# Nanobody variants against a bacterial PIN domain protein

An arginine projects from a helix of the target, a bacterial PIN domain-containing protein, at a site otherwise rich in aliphatic and acidic side chains. The structures and binding effects described here are a prediction model's estimates, presumably sensible but never measured.

Target sequence: MVLVDTNVLIDVLEDDPQWAEWSVTRLRQLSAAHELAINPIVYAELSLAFEQVEELETVVSDLQLRFMEIPRAALFLAGKAFMRYRRKGGMKHNVLPDFFIGAHAAVAELPLLTRDTRRYRTYFPTVHVISPDA

Starting nanobody: EVQLVESGGGLVQPGGSLRLSCAASGFTFRYFVMSWVRQAPGKGLEWVATISPTGSDTDYVDSVKGRFTISRDNAKKSLYLQMNSLRAEDTAVYYCARLAFKDNEIDYRGQGTLVTVSS

In silico complex, binder last:
Amino acid sequence: MVLVDTNVLIDVLEDDPQWAEWSVTRLRQLSAAHELAINPIVYAELSLAFEQVEELETVVSDLQLRFMEIPRAALFLAGKAFMRYRRKGGMKHNVLPDFFIGAHAAVAELPLLTRDTRRYRTYFPTVHVISPDA
Amino acid sequence: EVQLVESGGGLVQPGGSLRLSCAASGFTFRYFVMSWVRQAPGKGLEWVATISPTGSDTDYVDSVKGRFTISRDNAKKSLYLQMNSLRAEDTAVYYCARLAFKDNEIDYRGQGTLVTVSS
Repeated sequence: MVLVDTNVLIDVLEDDPQWAEWSVTRLRQLSAAHELAINPIVYAELSLAFEQVEELETVVSDLQLRFMEIPRAALFLAGKAFMRYRRKGGMKHNVLPDFFIGAHAAVAELPLLTRDTRRYRTYFPTVHVISPDA
Repeated sequence: EVQLVESGGGLVQPGGSLRLSCAASGFTFRYFVMSWVRQAPGKGLEWVATISPTGSDTDYVDSVKGRFTISRDNAKKSLYLQMNSLRAEDTAVYYCARLAFKDNEIDYRGQGTLVTVSS
């Protein structure tokens, strides 16, 4: 099972001129050998691109994305990782989406498909990150 | 519901050109491999051309290479086939087809548009 980050899905949905080909190719390749998953945070971020929930549900179905709830252990880890971010000078007041996504991947021992790796590598070093740089 | 609607067929002389269009709706068009297939009178379906989701890779049956060009516009959810140097053997009903993700078999196709190449 592979957890999919929002940025990869947005590349496809918006037909990003730089990244759509990479994101579509990797999603299709990984889906052939693995089940792809999103969590509530990724789902919520995707909702910004749609006026109706049925439109988002069509995308979830077409891309064969499994919806996975975030374990409580991952929610706790997300809070702890955010505390380290603030101690290192991070200026955000609320737990960022990346901390929930990274903590979910870490606790559930899932590979994470993403284009933006820096926070995941810094705060969740045990996560196998699938990215353009790897 | 998945819908594929072809247009642009007609009667054309040998050596002529036509551009076929397919309007897609009801699915995430930009995620799917798309194809054109055709059925000549009294024959089975023949694969003509295939295009990758982003449009970066194309492939053609040998008999149309250099004459036909498949393309897509993901913003308009549209698939195209530019047919040049048409021959009598290109006479067929042309179908826009969506390929199933896992096995690349056709899972949906439209009603078709008739192309007749005749003097």

Numbering runs sequentially along each chain and follows no antibody scheme. Each round mutates the best binder so far, called the reference, and is compared with it.

## Round 1: positions 27 and 101

Phe27 to Asn with Phe101 to Trp gives a predicted gain and becomes the reference. In CDR1, Phe27 only grazes target Thr58 and Asp62, whereas Asn27 hydrogen-bonds to the backbone of target Glu55. In CDR3, Trp101 keeps the packing on target Arg28 and Ser31, reaches Leu27 and Leu63, and hydrogen-bonds to Ser31 and the Leu63 backbone. Either mutation could be responsible.

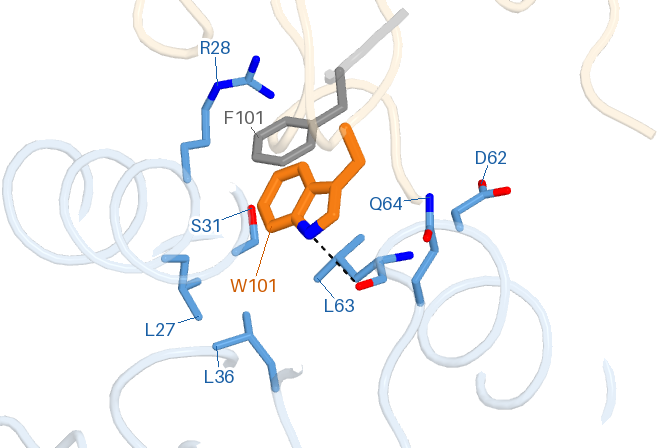
Phe101 to Trp, with the old side chain gray, the new one orange, and target residues including Leu27, Arg28, Ser31 and Leu63 blue. In every panel, a dashed line is a polar contact in that particular model; the text follows the consensus of the predictions, so the two can differ.

## Round 2: positions 56 and 102

Ser56 to Tyr with Lys102 to Tyr scores far below the reference. Beforehand, Ser56 in CDR2 hydrogen-bonds to target Glu21, and Lys102 in CDR3 to the backbone of target Ser31 and His34. The variant cannot be placed reliably on the target, so crowding by either ring is only a guess.

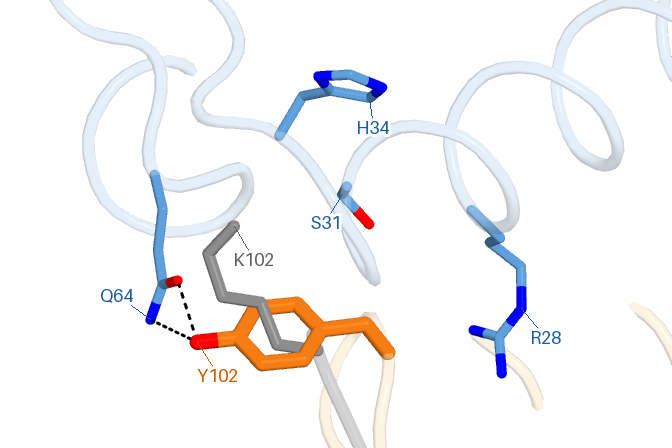
Lys102 to Tyr beside target Arg28, Ser31, His34 and Gln64.

## Round 3: position 32

With Phe32 to Gln, the nanobody is expected to be a much weaker binder. The CDR1 ring lies against target Asp62 and Leu63, and without it the model finds no convincing complex. A flexible, polar amide probably cannot replace that flat packing surface.

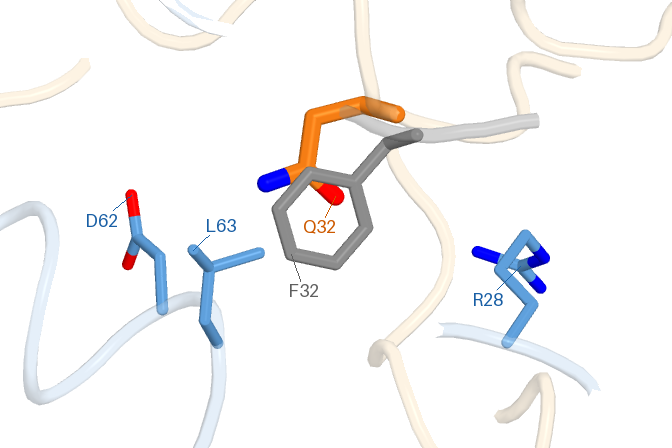
Phe32 to Gln near target Arg28, Asp62 and Leu63.

## Round 4: position 31

Tyr31 to Ile brings a large predicted loss. In CDR1, Tyr31 touches target Val12, Leu13 and Leu63 and hydrogen-bonds to the Leu9 backbone. Isoleucine keeps only Val12 and Leu63. It suits this hydrophobic pocket chemically but seems too short to fill it.

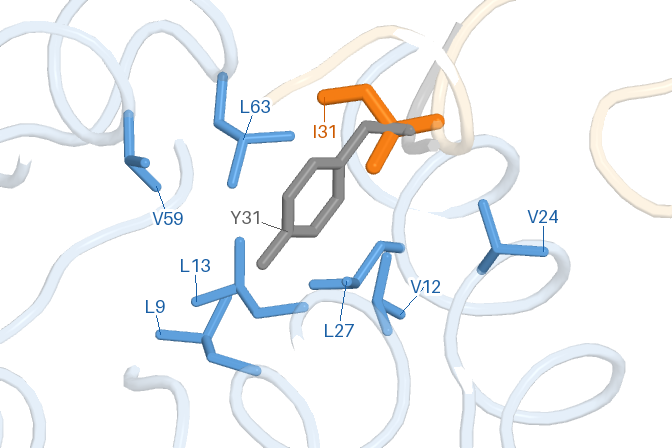
Tyr31 to Ile among target Leu9, Val12, Leu13 and Leu63.

## Round 5: position 31

Tyr31 to Arg is far inferior by the score. Tyrosine's seat among target Val12, Leu13 and Leu63 gives way to an uncertain binding mode. Arginine has ample length, but burying its charge among aliphatic side chains is likely costly.

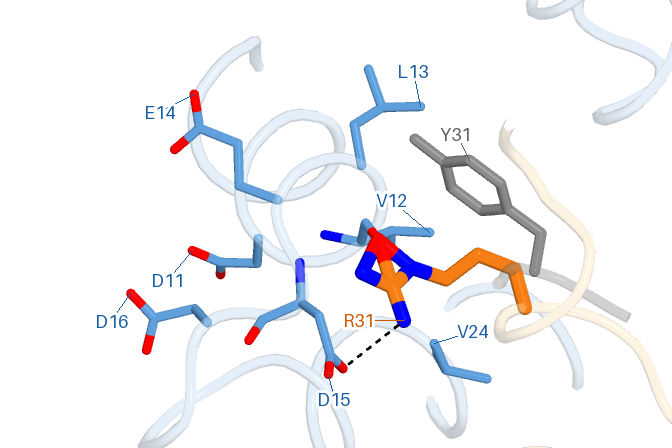
Tyr31 to Arg with target Asp11, Val12, Leu13, Glu14 and Asp15.

## Round 6: positions 57 and 103

Together, Asp57 to Ser and Asp103 to Asn are predicted to strengthen binding, and both are kept. Asp57 in CDR2 sits close to the like charge of target Glu21, so serine plausibly relieves repulsion, although it makes no lasting contact. Position 103 in CDR3 has no stable partner before or after, and its share of the gain is unknown.

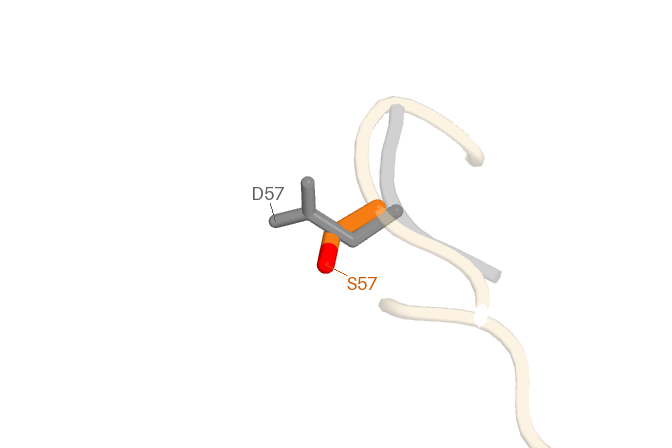
Asp57 to Ser, with no target residue near enough to be drawn.

## Round 7: position 31

Tyr31 to Trp scores above the reference and replaces it. The hydrogen bond to the target's Leu9 backbone goes, but the indole spreads across Leu9, Val12, Leu13, Val59 and Leu63. Fuller hydrophobic packing apparently outweighs the lost bond. The backbones of binder Ala100 and Asn103 also gain hydrogen bonds to target Arg28.

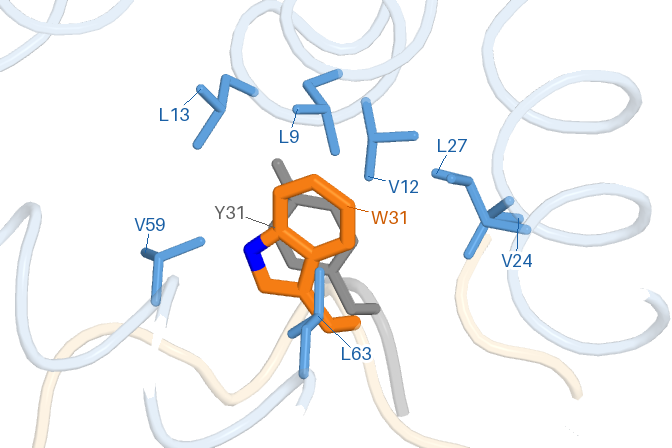
Tyr31 to Trp among target Leu9, Val12, Leu13, Val59 and Leu63.

## Round 8: positions 28 and 32

A large predicted loss follows Thr28 to Asn with Phe32 to Lys. In the reference, Thr28 in CDR1 rests on target Thr58 and Val59 and hydrogen-bonds to Asp62, which the binder's Phe32 also touches. Although lysine could in principle pair with that aspartate, no trustworthy complex emerges. Round 3 suggests that losing the ring may be enough to explain this.

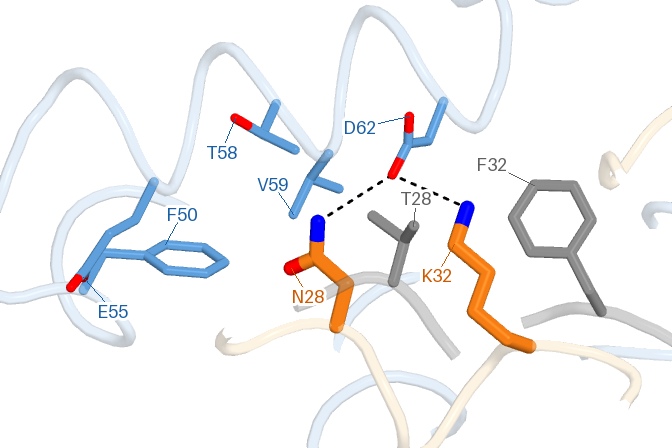
Thr28 to Asn and Phe32 to Lys near target Thr58, Val59 and Asp62.

## Round 9: position 31

Trp31 to Ile is predicted to weaken binding greatly. Isoleucine holds target Val12 and Leu63 but gives up Leu9, Leu13 and Val59, and the CDR3 backbone bonds to target Arg28 disappear. As in round 4, the pocket appears underfilled.

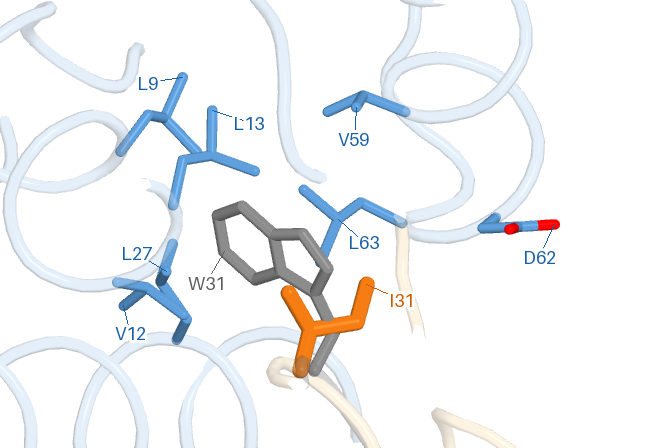
Trp31 to Ile among target Leu9, Val12, Leu13, Val59 and Leu63.

## Round 10: positions 28 and 101

The variant carrying Thr28 to Tyr and Trp101 to Tyr scores far below the reference. Thr28 normally fits against target Thr58, Val59 and Asp62, while Trp101 bridges the target's Arg28 helix and Leu63. The new arrangement is too uncertain to interpret: excess bulk at 28, a smaller ring at 101, or both could be at fault.

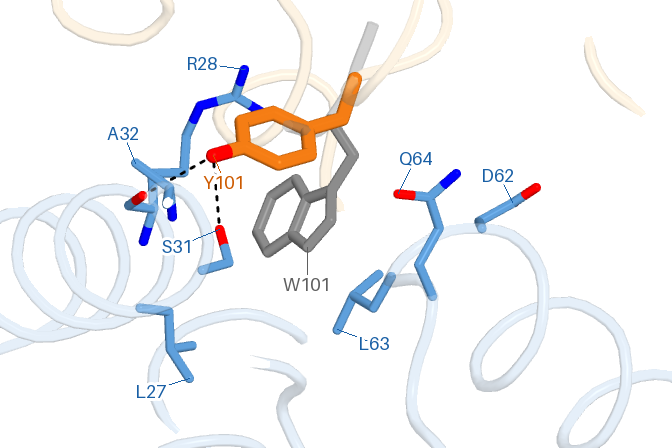
Trp101 to Tyr beside target Leu27, Arg28, Ser31 and Leu63.

## Round 11: position 101

Trp101 to Phe, which restores the starting residue, is inferior by the score. Phenylalanine still meets target Leu27, Arg28, Ser31 and Leu63, but loses Val24 and the hydrogen bonds to Ser31 and the Leu63 backbone. This isolates a benefit of tryptophan, probably from its larger surface and ring NH.

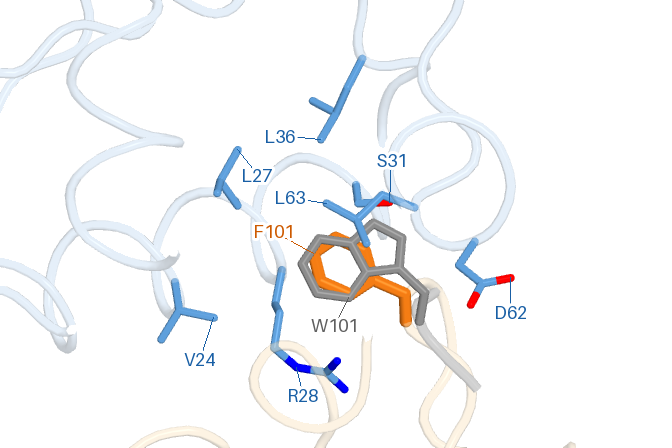
Trp101 to Phe beside target Val24, Leu27, Arg28, Ser31 and Leu63.

## Round 12: position 102

Lys102 to Thr scores about level with the reference, which keeps lysine. Hydrogen bonds to target Ser31 and His34 and contact with Gln64 are exchanged for packing against Ser31 and Ala32. Either lysine's bonds add little, or the new packing compensates.

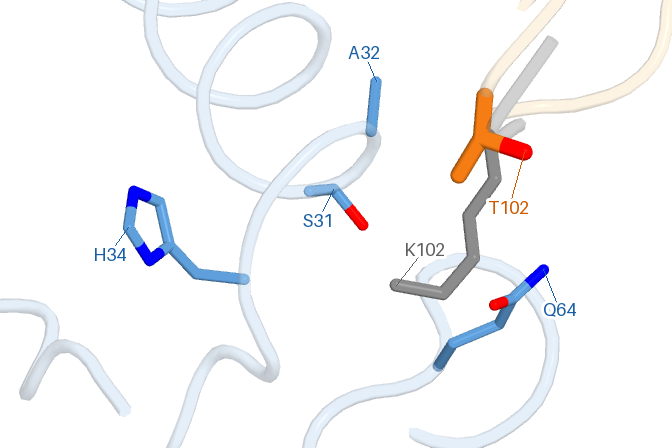
Lys102 to Thr near target Ser31, Ala32, His34 and Gln64.

## Round 13: positions 54 and 98

With Thr54 to Val and Arg98 to Ser, the design is expected to be a weaker binder. In CDR2, valine preserves contact with target Ala20 and Glu21 but lacks the hydroxyl to hydrogen-bond to Glu21. In CDR3, serine drops arginine's glancing contact with target Asp62. The missing bond, the lost positive charge, or both may matter.

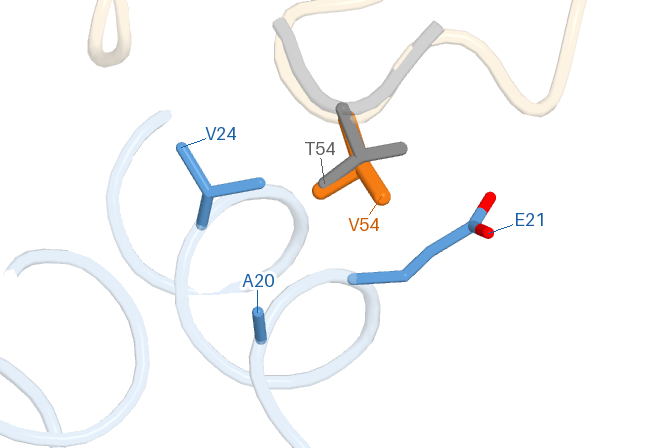
Thr54 to Val near target Ala20, Glu21 and Val24.

## Round 14: positions 32 and 102

Combining Phe32 to Trp with Lys102 to Leu produces a large predicted loss. The original residues touch target Asp62 and the Ser31 region respectively, but the model cannot settle on a placement for the variant. Since position 102 tolerates threonine, the bulkier ring at 32 is the likelier cause, though neither mutation is tested alone.

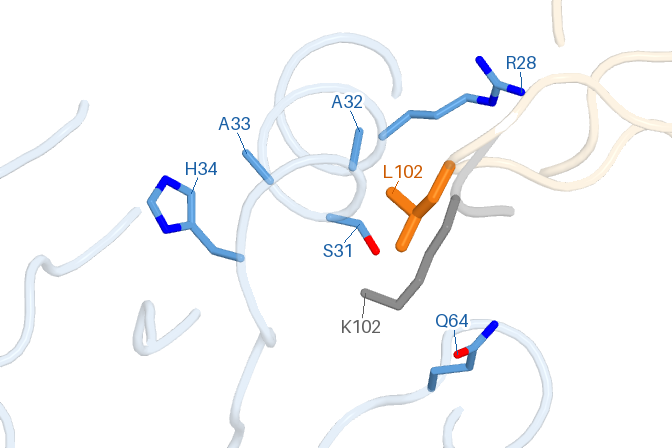
Lys102 to Leu, with the variant laid onto the earlier design's pose, near target Ser31, Ala32, His34 and Gln64.

## Round 15: positions 54 and 102

Thr54 to Leu with Lys102 to Ile scores below the reference. Leucine adds contact with target Val24 but loses the Glu21 hydrogen bond, while isoleucine retains only target Gln64. The CDR3 backbone bonds to target Arg28 also go. Like round 13, this hints that the hydroxyl at 54 is useful, without isolating it.

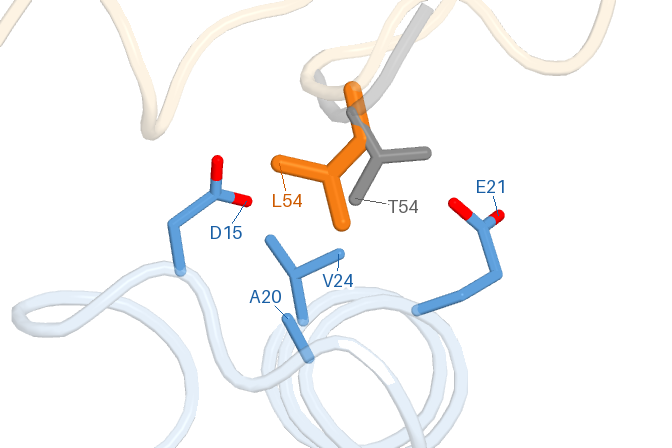
Thr54 to Leu near target Asp15, Ala20, Glu21 and Val24.

## The best design and what the target favors

The round 7 design ranks highest and is expected to be a much stronger binder than the start. It carries forward Asn27, Trp31, Ser57, Trp101 and Asn103.

Final sequence: EVQLVESGGGLVQPGGSLRLSCAASGNTFRWFVMSWVRQAPGKGLEWVATISPTGSSTDYVDSVKGRFTISRDNAKKSLYLQMNSLRAEDTAVYYCARLAWKNNEIDYRGQGTLVTVSS

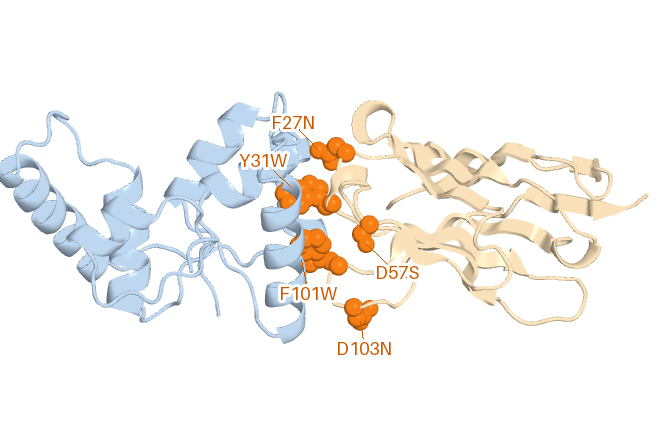
The final complex, with the target pale blue, the binder pale orange and side chains that differ from the start as orange spheres.

The predictions favor tryptophan at binder positions 31 and 101. The first fills the target's aliphatic pocket around Val12 and Leu63, and the second combines packing with hydrogen bonds near target Ser31 and Leu63. They also favor phenylalanine at 32, while 102 accepts lysine or threonine.

On the less direct evidence of paired mutations, they prefer small polar binder residues facing the target's acids: Asn27 by Glu55, Thr28 by Asp62, and Thr54 and Ser56 by Glu21, with a neutral residue at 57.

They argue against a short or charged side chain at 31, glutamine at 32 and a smaller ring at 101. More tentatively, they discourage bulky rings at 28 and 56, loss of the hydroxyl at 54, and negative charge near target Glu21.